# Reading the interface between a minibinder and a bacterial acetyltransferase

The starting design is a 63-residue minibinder that lays two helices and a loop against its target, the bacterial [ribosomal protein bS18]-alanine N-acetyltransferase.

Target: MIVPISKEKISEILEIEHESYSLPWSERMFLAEFENELGISFGYEVNGKLVGFIFAWMIFEDIHINNIAVAQAERRKGIGRKLLEHTFNEVRKKGVTKAMLEVRPSNKAALELYSQYGFKLMSVRKKYYTDTNEDALILIAELNR

Starting design: DKFIDDLLEAQKVLVSLAKDPKSAFEKRVERFEELMSRLKKNNKNGYGEIIFDEFIYKKILSY

A model of the two together, with the target as the first chain:
């Protein structure tokens, strides 16, 4: 179920990250998130095994979602939705009113998920992703209390 | 990796600007801008954190 993540899960985090992204975060980037004073993170566990995570920064009235992933074998089970929903519920309690993220247009599953939570296009960074020459879509959502 | 070094340092400086708006603020601003200039030139992997680091930075400066 939904749990706090600790750095002792780093090898499971890296396994999920490397199967999820062509341009994965490094171990150093994940370890830095645990030391970051603005950082908030949650995991999804099944039988004590981490199968999904979310890493975000909470600053002022905003949350910036930096990385969200679900293990390939566990996809299409609503885990990404549960991680996102739990995170929003927690940060609303702390006065957060807006959420922001970036996404590739080709990531249709993520776009479908984000549209369900009121994410709308705010801006586009043309040809931002150098591996595919895709734009980066910057999405923003207003969070209800 | 020098790019990762710069990215993580820029993020630490940015967090420090958000948390402490007084101590050596202008020096930390200069350092952050130097790091962001290098990161923008060298971002071969398209790390989205650079986009949000700029948004947060501009918001800090507007307060």
């Amino acid at each position: 179920m939904i749990v706090p993540i600790s750095k002792e899960k780093i090898s499971e985090i890296l396994e999920i990250e490397h199967e999820s992204y062509s341009l994965p975060w490094s171990e150093r980037m994940f370890l830095a998130e645990f030391e970051n004073e603005l950082g908030i993170s949650f995991g999804y566990e099944v039988n004590g095994k981490l199968v999904g995570f979310i890493f975000a920064w909470m600053i002022f009235e905003d949350i910036h979602i930096n990385n969200i992933a679900v293990a390939q074998a566990e996809r299409r089970k609503g885990i990404g939705r549960k991680l996102l929903e739990h995170t929003f519920n927690e940060v609303r309690k702390k006065g957060v009113t807006k959420a922001m993220l970036e996404v590739r247009p080709s990531n249709k599953a993520a776009l479908e998920l984000y549209s369900q939570y009121g994410f709308k296009l705010m801006s586009v960074r043309k040809k931002y992703y150098t591996d595919t020459n895709e734009d980066a879509l910057i999405l923003i959502a207003e969070l209800n209390r | 990796d020098k790019f990762i070094d710069d990215l993580l340092e820029a993020q630490k400086v940015l967090v420090s600007l958000a948390k402490d708006p007084k101590s050596a603020f202008e020096k930390r601003v200069e350092r952050f801008e130097e790091l962001m200039s290098r990161l923008k030139k060298n971002n071969k992997n398209g790390y989205g954190e650079i986009i949000f680091d700029e948004f947060i930075y501009k918001k800090i400066l507007s307060y």

The binder's helix 1 lies along the target's R28, M29, A32, L38 and W57. The loop before helix 3 hydrogen-bonds to the target's Y128 and T130, while helix 3 covers a largely hydrophobic surface that includes the target's W57, F60, M100 and I138.

All structures and outcomes here are computed predictions, untested by experiment. Each variant adds mutations to the incumbent, the best binder so far, and is compared with it.

## Y47M + E49Q

What happens when a loop tyrosine becomes methionine and a helix 3 glutamate loses its charge?

Result: Y47M + E49Q comes out ahead in the prediction and becomes the incumbent. M47 keeps the tyrosine's contacts with the target's W25 and M29, and its backbone hydrogen bond to Y128. Position 49 gives up a hydrogen bond to the target's W25 and settles against W57 and N66 as the binder shifts. A neutral amide may be easier to bury there than a carboxylate, though neither mutation is tested alone.

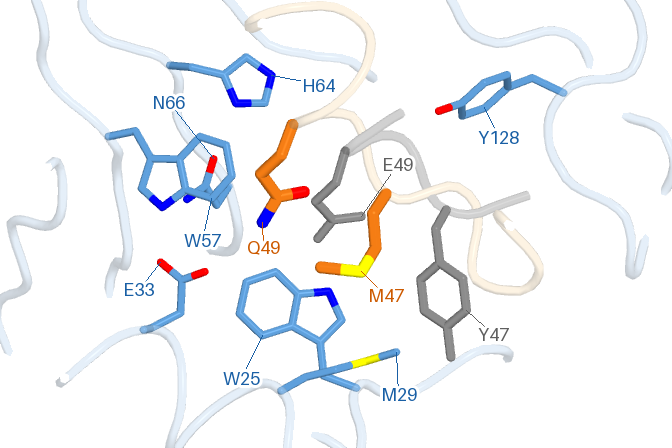
Y47M + E49Q near the target's W25, M29, W57 and N66, with old side chains gray, new ones orange and target residues blue. Each close-up shows one of several predicted models, with close polar atoms joined by dashes; only those that persist from model to model count as bonds in the text.

## N45G

Can the loop do without the side chain at 45?

Result: N45G scores below the incumbent. The asparagine rests against the target's M29, whereas glycine only grazes L23 and T130. The binder's N43 and K44 also lose their hydrogen bonds to the target's Y128 and T130, suggesting that glycine's flexibility loosens the whole loop.

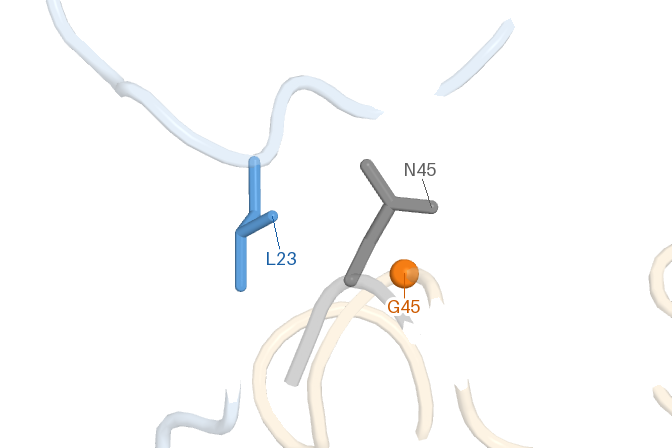
N45G beside the target's L23, with the old binder laid onto the new pose.

## F55R

Does a positive charge suit this helix 3 position?

Result: F55R is predicted to impair binding. Phenylalanine contacts the target's D62 and M100; arginine lies against M122 instead, and the binder shifts. It forms no salt bridge with the target's D62, so it may bring a charge among methionines without compensation.

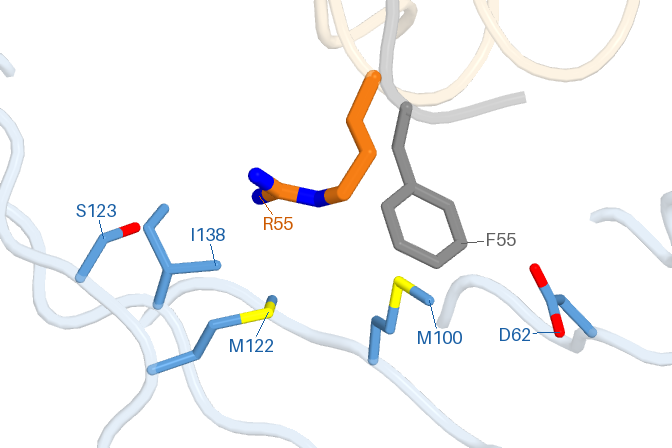
F55R with the target's D62, M100, M122 and I138.

## G46I + Q49N

What follows from enlarging a loop glycine while shortening the amide at 49?

Result: G46I + Q49N is far inferior by the score. I46 reaches the target's M29, but the binder's M47 loses its own contact there. N49 falls away from the target's W57 and merely brushes N66. Either a constrained loop or insufficient reach could be responsible.

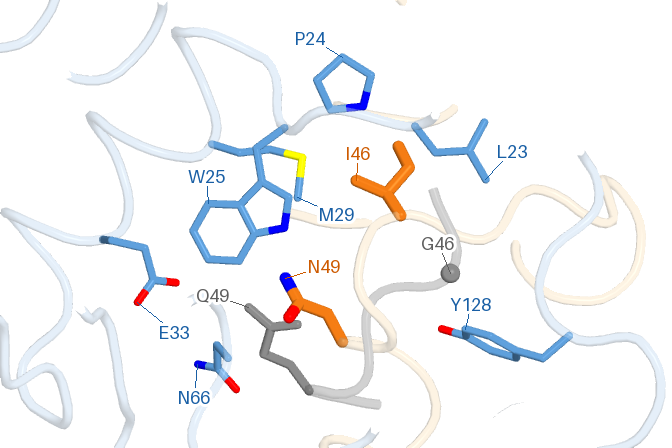
G46I + Q49N with the target's W25, M29, N66 and Y128.

## Q49W

How does a large aromatic ring fare at 49?

Result: Q49W comes out behind in the prediction. Glutamine sits against the target's W57 and N66, but tryptophan leaves both and only skims Y128. The rigid indole apparently cannot fit where the slender amide does.

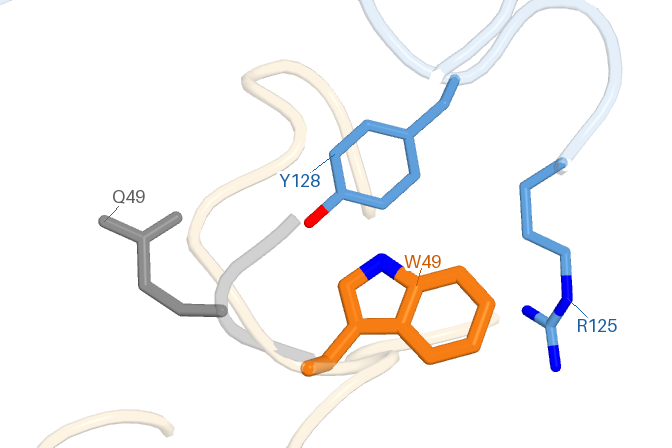
Q49W near the target's R125 and Y128, with the old binder laid onto the new pose.

## K12F + I60M

What about an aromatic ring in helix 1 and a methionine late in helix 3?

Result: K12F + I60M scores far below the incumbent. Beforehand, K12 has no lasting contact with the target, and I60 leans on the target's F60. The variant cannot be placed reliably on the target, so its contacts cannot explain the drop.

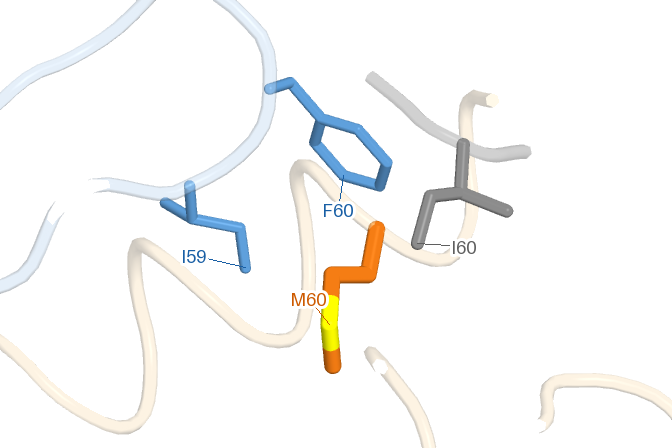
I60M with the target's I59 and F60.

## M47Y + D53F + Y63H

What if tyrosine returns to the loop, a helix 3 aspartate becomes phenylalanine, and the chain ends in histidine?

Result: M47Y + D53F + Y63H is superior by the score, and all three mutations carry forward. Y47 adds the target's L23 to the methionine's contacts. F53 rests against the target's W57, which aspartate hardly reaches, and H63 meets the target's F60, whereas Y63 only grazes E61. Replacing a charge beside tryptophan with a ring is chemically attractive, but the credit belongs to the set.

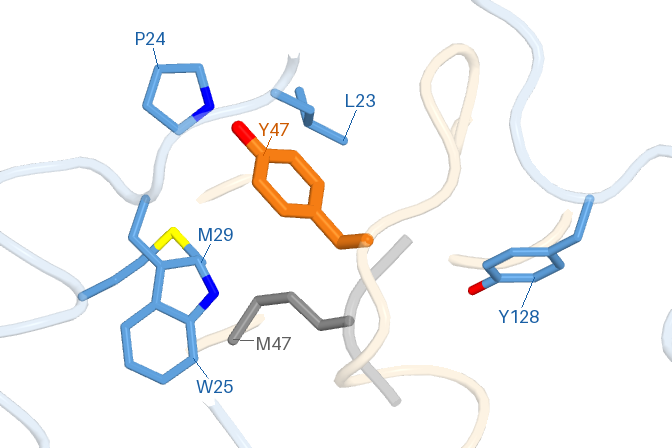
M47Y with the target's L23, W25, M29 and Y128.

## L7F + K44Q + K59V

Can the binder enlarge a helix 1 leucine and spare lysines in the loop and helix 3?

Result: L7F + K44Q + K59V is inferior by the score. F7 still meets the target's M29, and Q44 keeps the backbone hydrogen bond to T130. V59 stays against the target's F60 but cannot make lysine's salt bridge with D62, the most visible candidate for the cost.

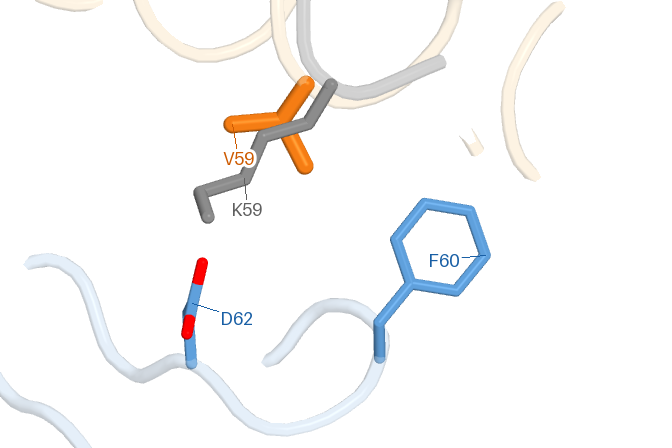
K59V with the target's F60 and D62.

## K59R

Does it matter which positive residue occupies 59?

Result: K59R scores about level with the incumbent, so lysine stays. Arginine preserves the contact with the target's F60 and the salt bridge to D62, and adds a bridge to E61, while the binder's I56 loses touch with the target's I59. Either long, positive side chain seems adequate.

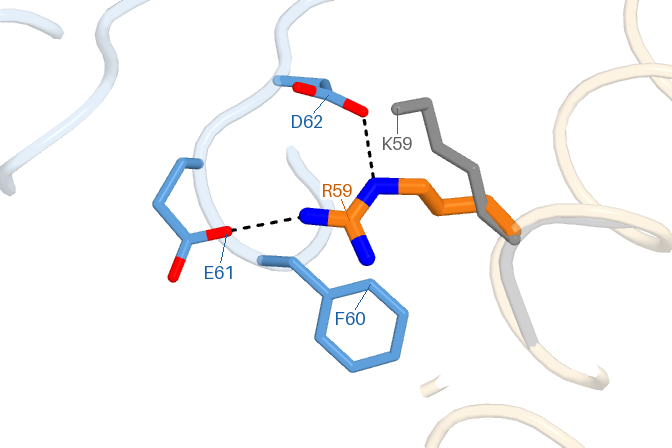
K59R with the target's F60, E61 and D62.

## Q49F + K59Y

How do aromatic rings serve at both 49 and 59 of helix 3?

Result: Q49F + K59Y is predicted to impair binding severely. Position 49 moves from the target's W25 to M29 and W57, while the binder's L14 and I56 lose contact with that tryptophan. Y59 keeps the target's F60 but forfeits the D62 salt bridge. Crowding and lost charge pairing may both contribute.

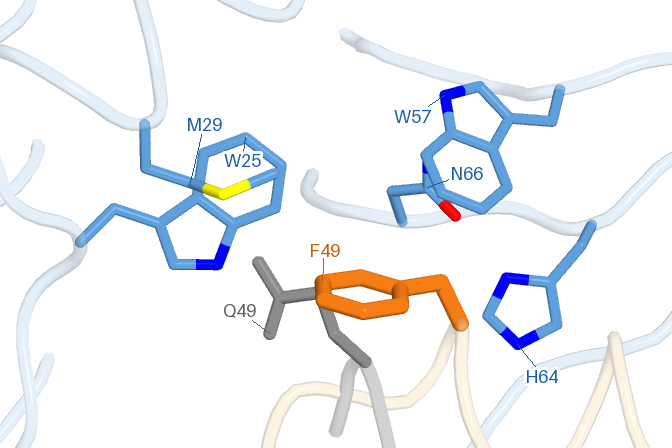
Q49F with the target's W25, M29, W57 and N66.

## D1E + L8F

What comes of lengthening the first residue and putting a ring at 8 in helix 1?

Result: D1E + L8F scores below the incumbent. Either acid at position 1 scarcely reaches the target's R28. Leucine fits against the target's R28 and M29, whereas F8 meets A32, N36 and W57. The binder shifts and its L14 and V15 lose the target's W57, suggesting that the ring displaces the helix.

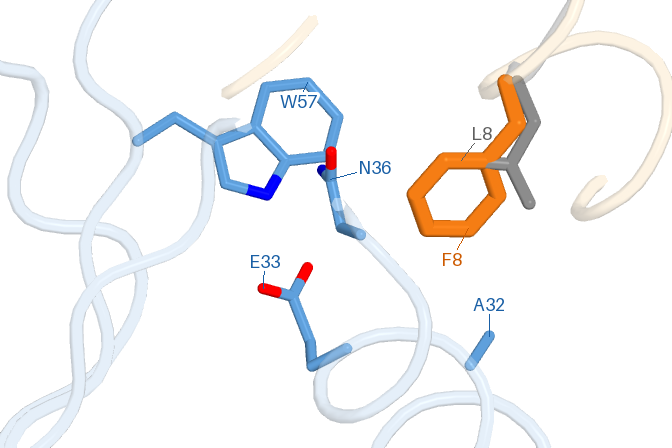
L8F with the target's A32, N36 and W57, with the old binder laid onto the new pose.

## Q49V + I51Y

Can the start of helix 3 take a smaller residue at 49 and a larger one at 51?

Result: Q49V + I51Y comes out far behind in the prediction. V49 trades the target's W25 for W57 and N66 but has no side-chain group for hydrogen bonding. Y51 retains the target's R125 and Y128 while losing isoleucine's contacts with E102 and I138. The ring may be too bulky for that niche, though the two effects cannot be separated.

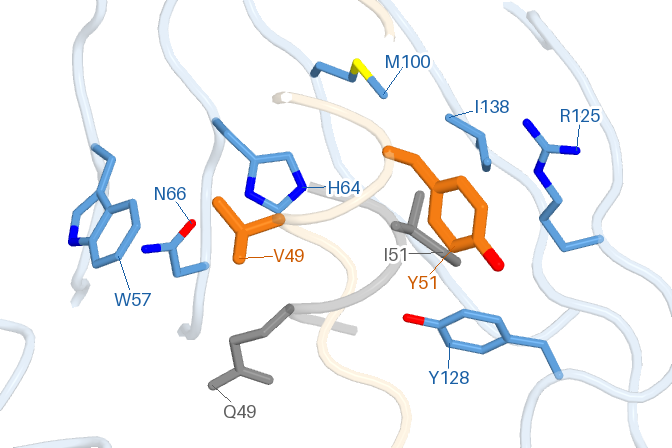
Q49V + I51Y with the target's W57, N66, R125, Y128 and I138.

## I4S + F55Y + H63I

What if hydroxyls enter helices 1 and 3 while the last residue becomes isoleucine?

Result: I4S + F55Y + H63I is predicted to impair binding. S4 still meets the target's R28, with less nonpolar surface to offer. Y55 hydrogen-bonds to the target's D62 and keeps M100 but loses M122 and I138, and I63 lets go of the target's F60. A new hydrogen bond does not guarantee a net gain.

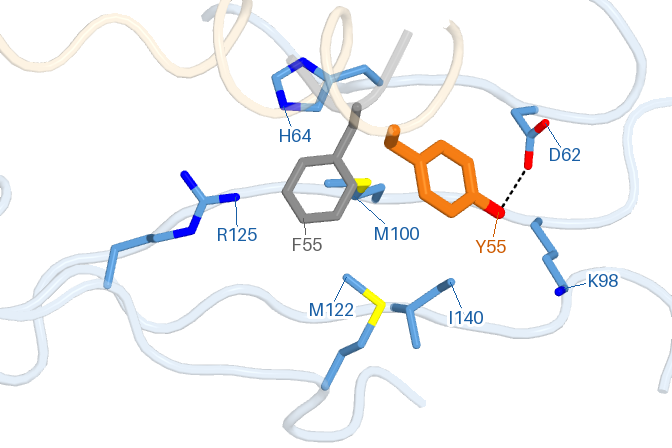
F55Y with the target's D62, M100 and M122.

## F55Q

How does a neutral, flexible amide compare with the ring at 55?

Result: F55Q scores above the incumbent and replaces it. Glutamine keeps the target's M100 and I138 while releasing M122. Elsewhere, the binder's Q49 gains a hydrogen bond to the target's N66 and contact with M29, and the binder's K19 reaches the target's L38, although Y47 loses the target's W25. A slimmer, uncharged side chain may let the helix settle better.

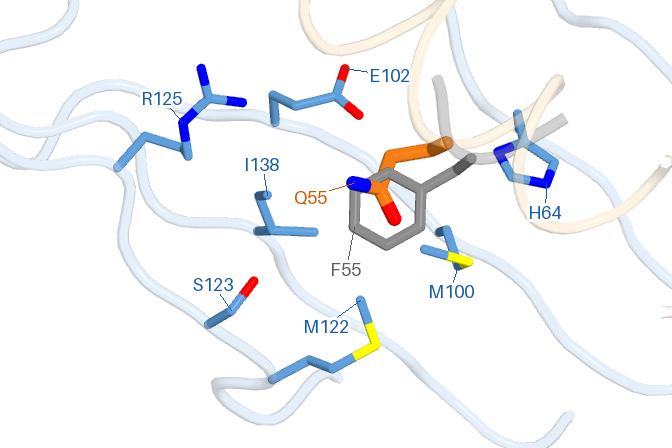
F55Q with the target's M100, M122 and I138.

## Q11L + F52W + Q55N

What happens with leucine at 11 in helix 1, plus a larger ring at 52 and a shorter amide at 55?

Result: Q11L + F52W + Q55N is far inferior by the score. L11 keeps the target's W57 and adds L38, but loses glutamine's hydrogen bond to E33. W52 spreads across the target's strands toward I59, D62 and M100, abandoning I65 and N66. N55 loses the target's I138 and hardly reaches M100. Any of these could contribute, and tryptophan's wider footprint does not rescue the set.

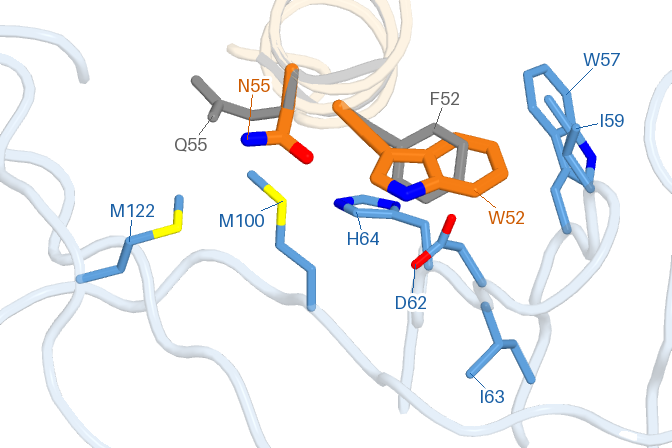
F52W + Q55N with the target's W57, H64 and M100, with the old binder laid onto the new pose.

## L7E + Q49I

Can helix 1 accept a charge at 7 while 49 turns hydrophobic?

Result: L7E + Q49I scores far below the incumbent. Glutamate gives up leucine's contact with the target's M29 and finds no steady partner. I49 meets the target's W57 but loses W25, M29 and the hydrogen bond to N66. Each mutation plausibly places the wrong chemistry at its site.

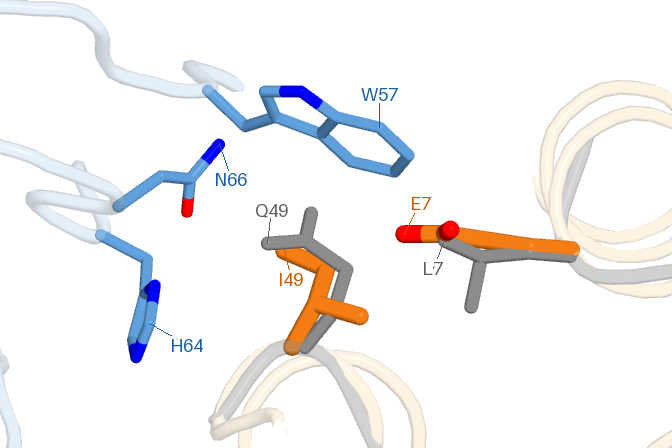
L7E + Q49I with the target's W57, H64 and N66.

## What this target wants from a binder

The best design is the incumbent established by F55Q. It differs from the start by E49Q + D53F + F55Q + Y63H, scores far above it, and has a confidently predicted interface.

Best design: DKFIDDLLEAQKVLVSLAKDPKSAFEKRVERFEELMSRLKKNNKNGYGQIIFFEQIYKKILSH

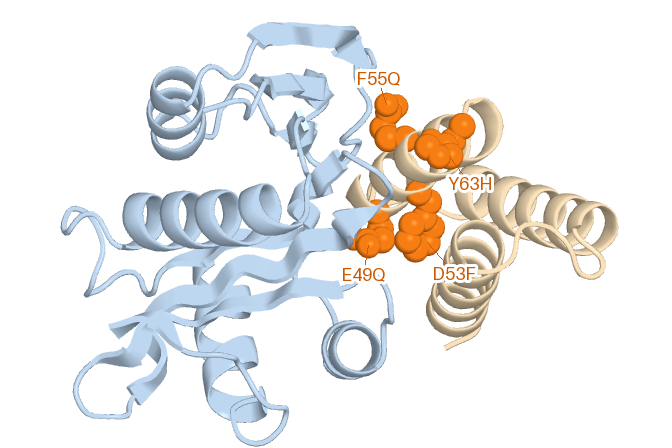
The whole final complex, with the target pale blue, the binder pale orange and side chains that differ from the start as orange spheres.

In helix 1, the predictions favor aliphatic residues at 4, 7 and 8 against the target's R28 and M29, with the binder's Q11 hydrogen-bonding to the target's E33. In the loop, they favor keeping N45 and G46 within the stretch that hydrogen-bonds to the target's Y128 and T130; tyrosine and methionine both appear workable at 47.

In helix 3, they favor glutamine at 49, long and polar enough to hydrogen-bond to the target's N66, and at 55, against the target's M100 and I138. The binder's I51, F52, F53 and I56 supply hydrophobic packing, the last three around the target's W57. Position 59 suits lysine or arginine, which can lie along the target's F60 and pair with E61 and D62, and the binder's H63 also covers F60.

The predictions argue against glycine at 45, tryptophan at 49 and arginine at 55, each tested alone. More tentatively, from combined mutations, they disfavor shorter or hydrophobic residues at 49, larger rings at 8, 51 and 52, a charge at 7, and loss of the charge at 59.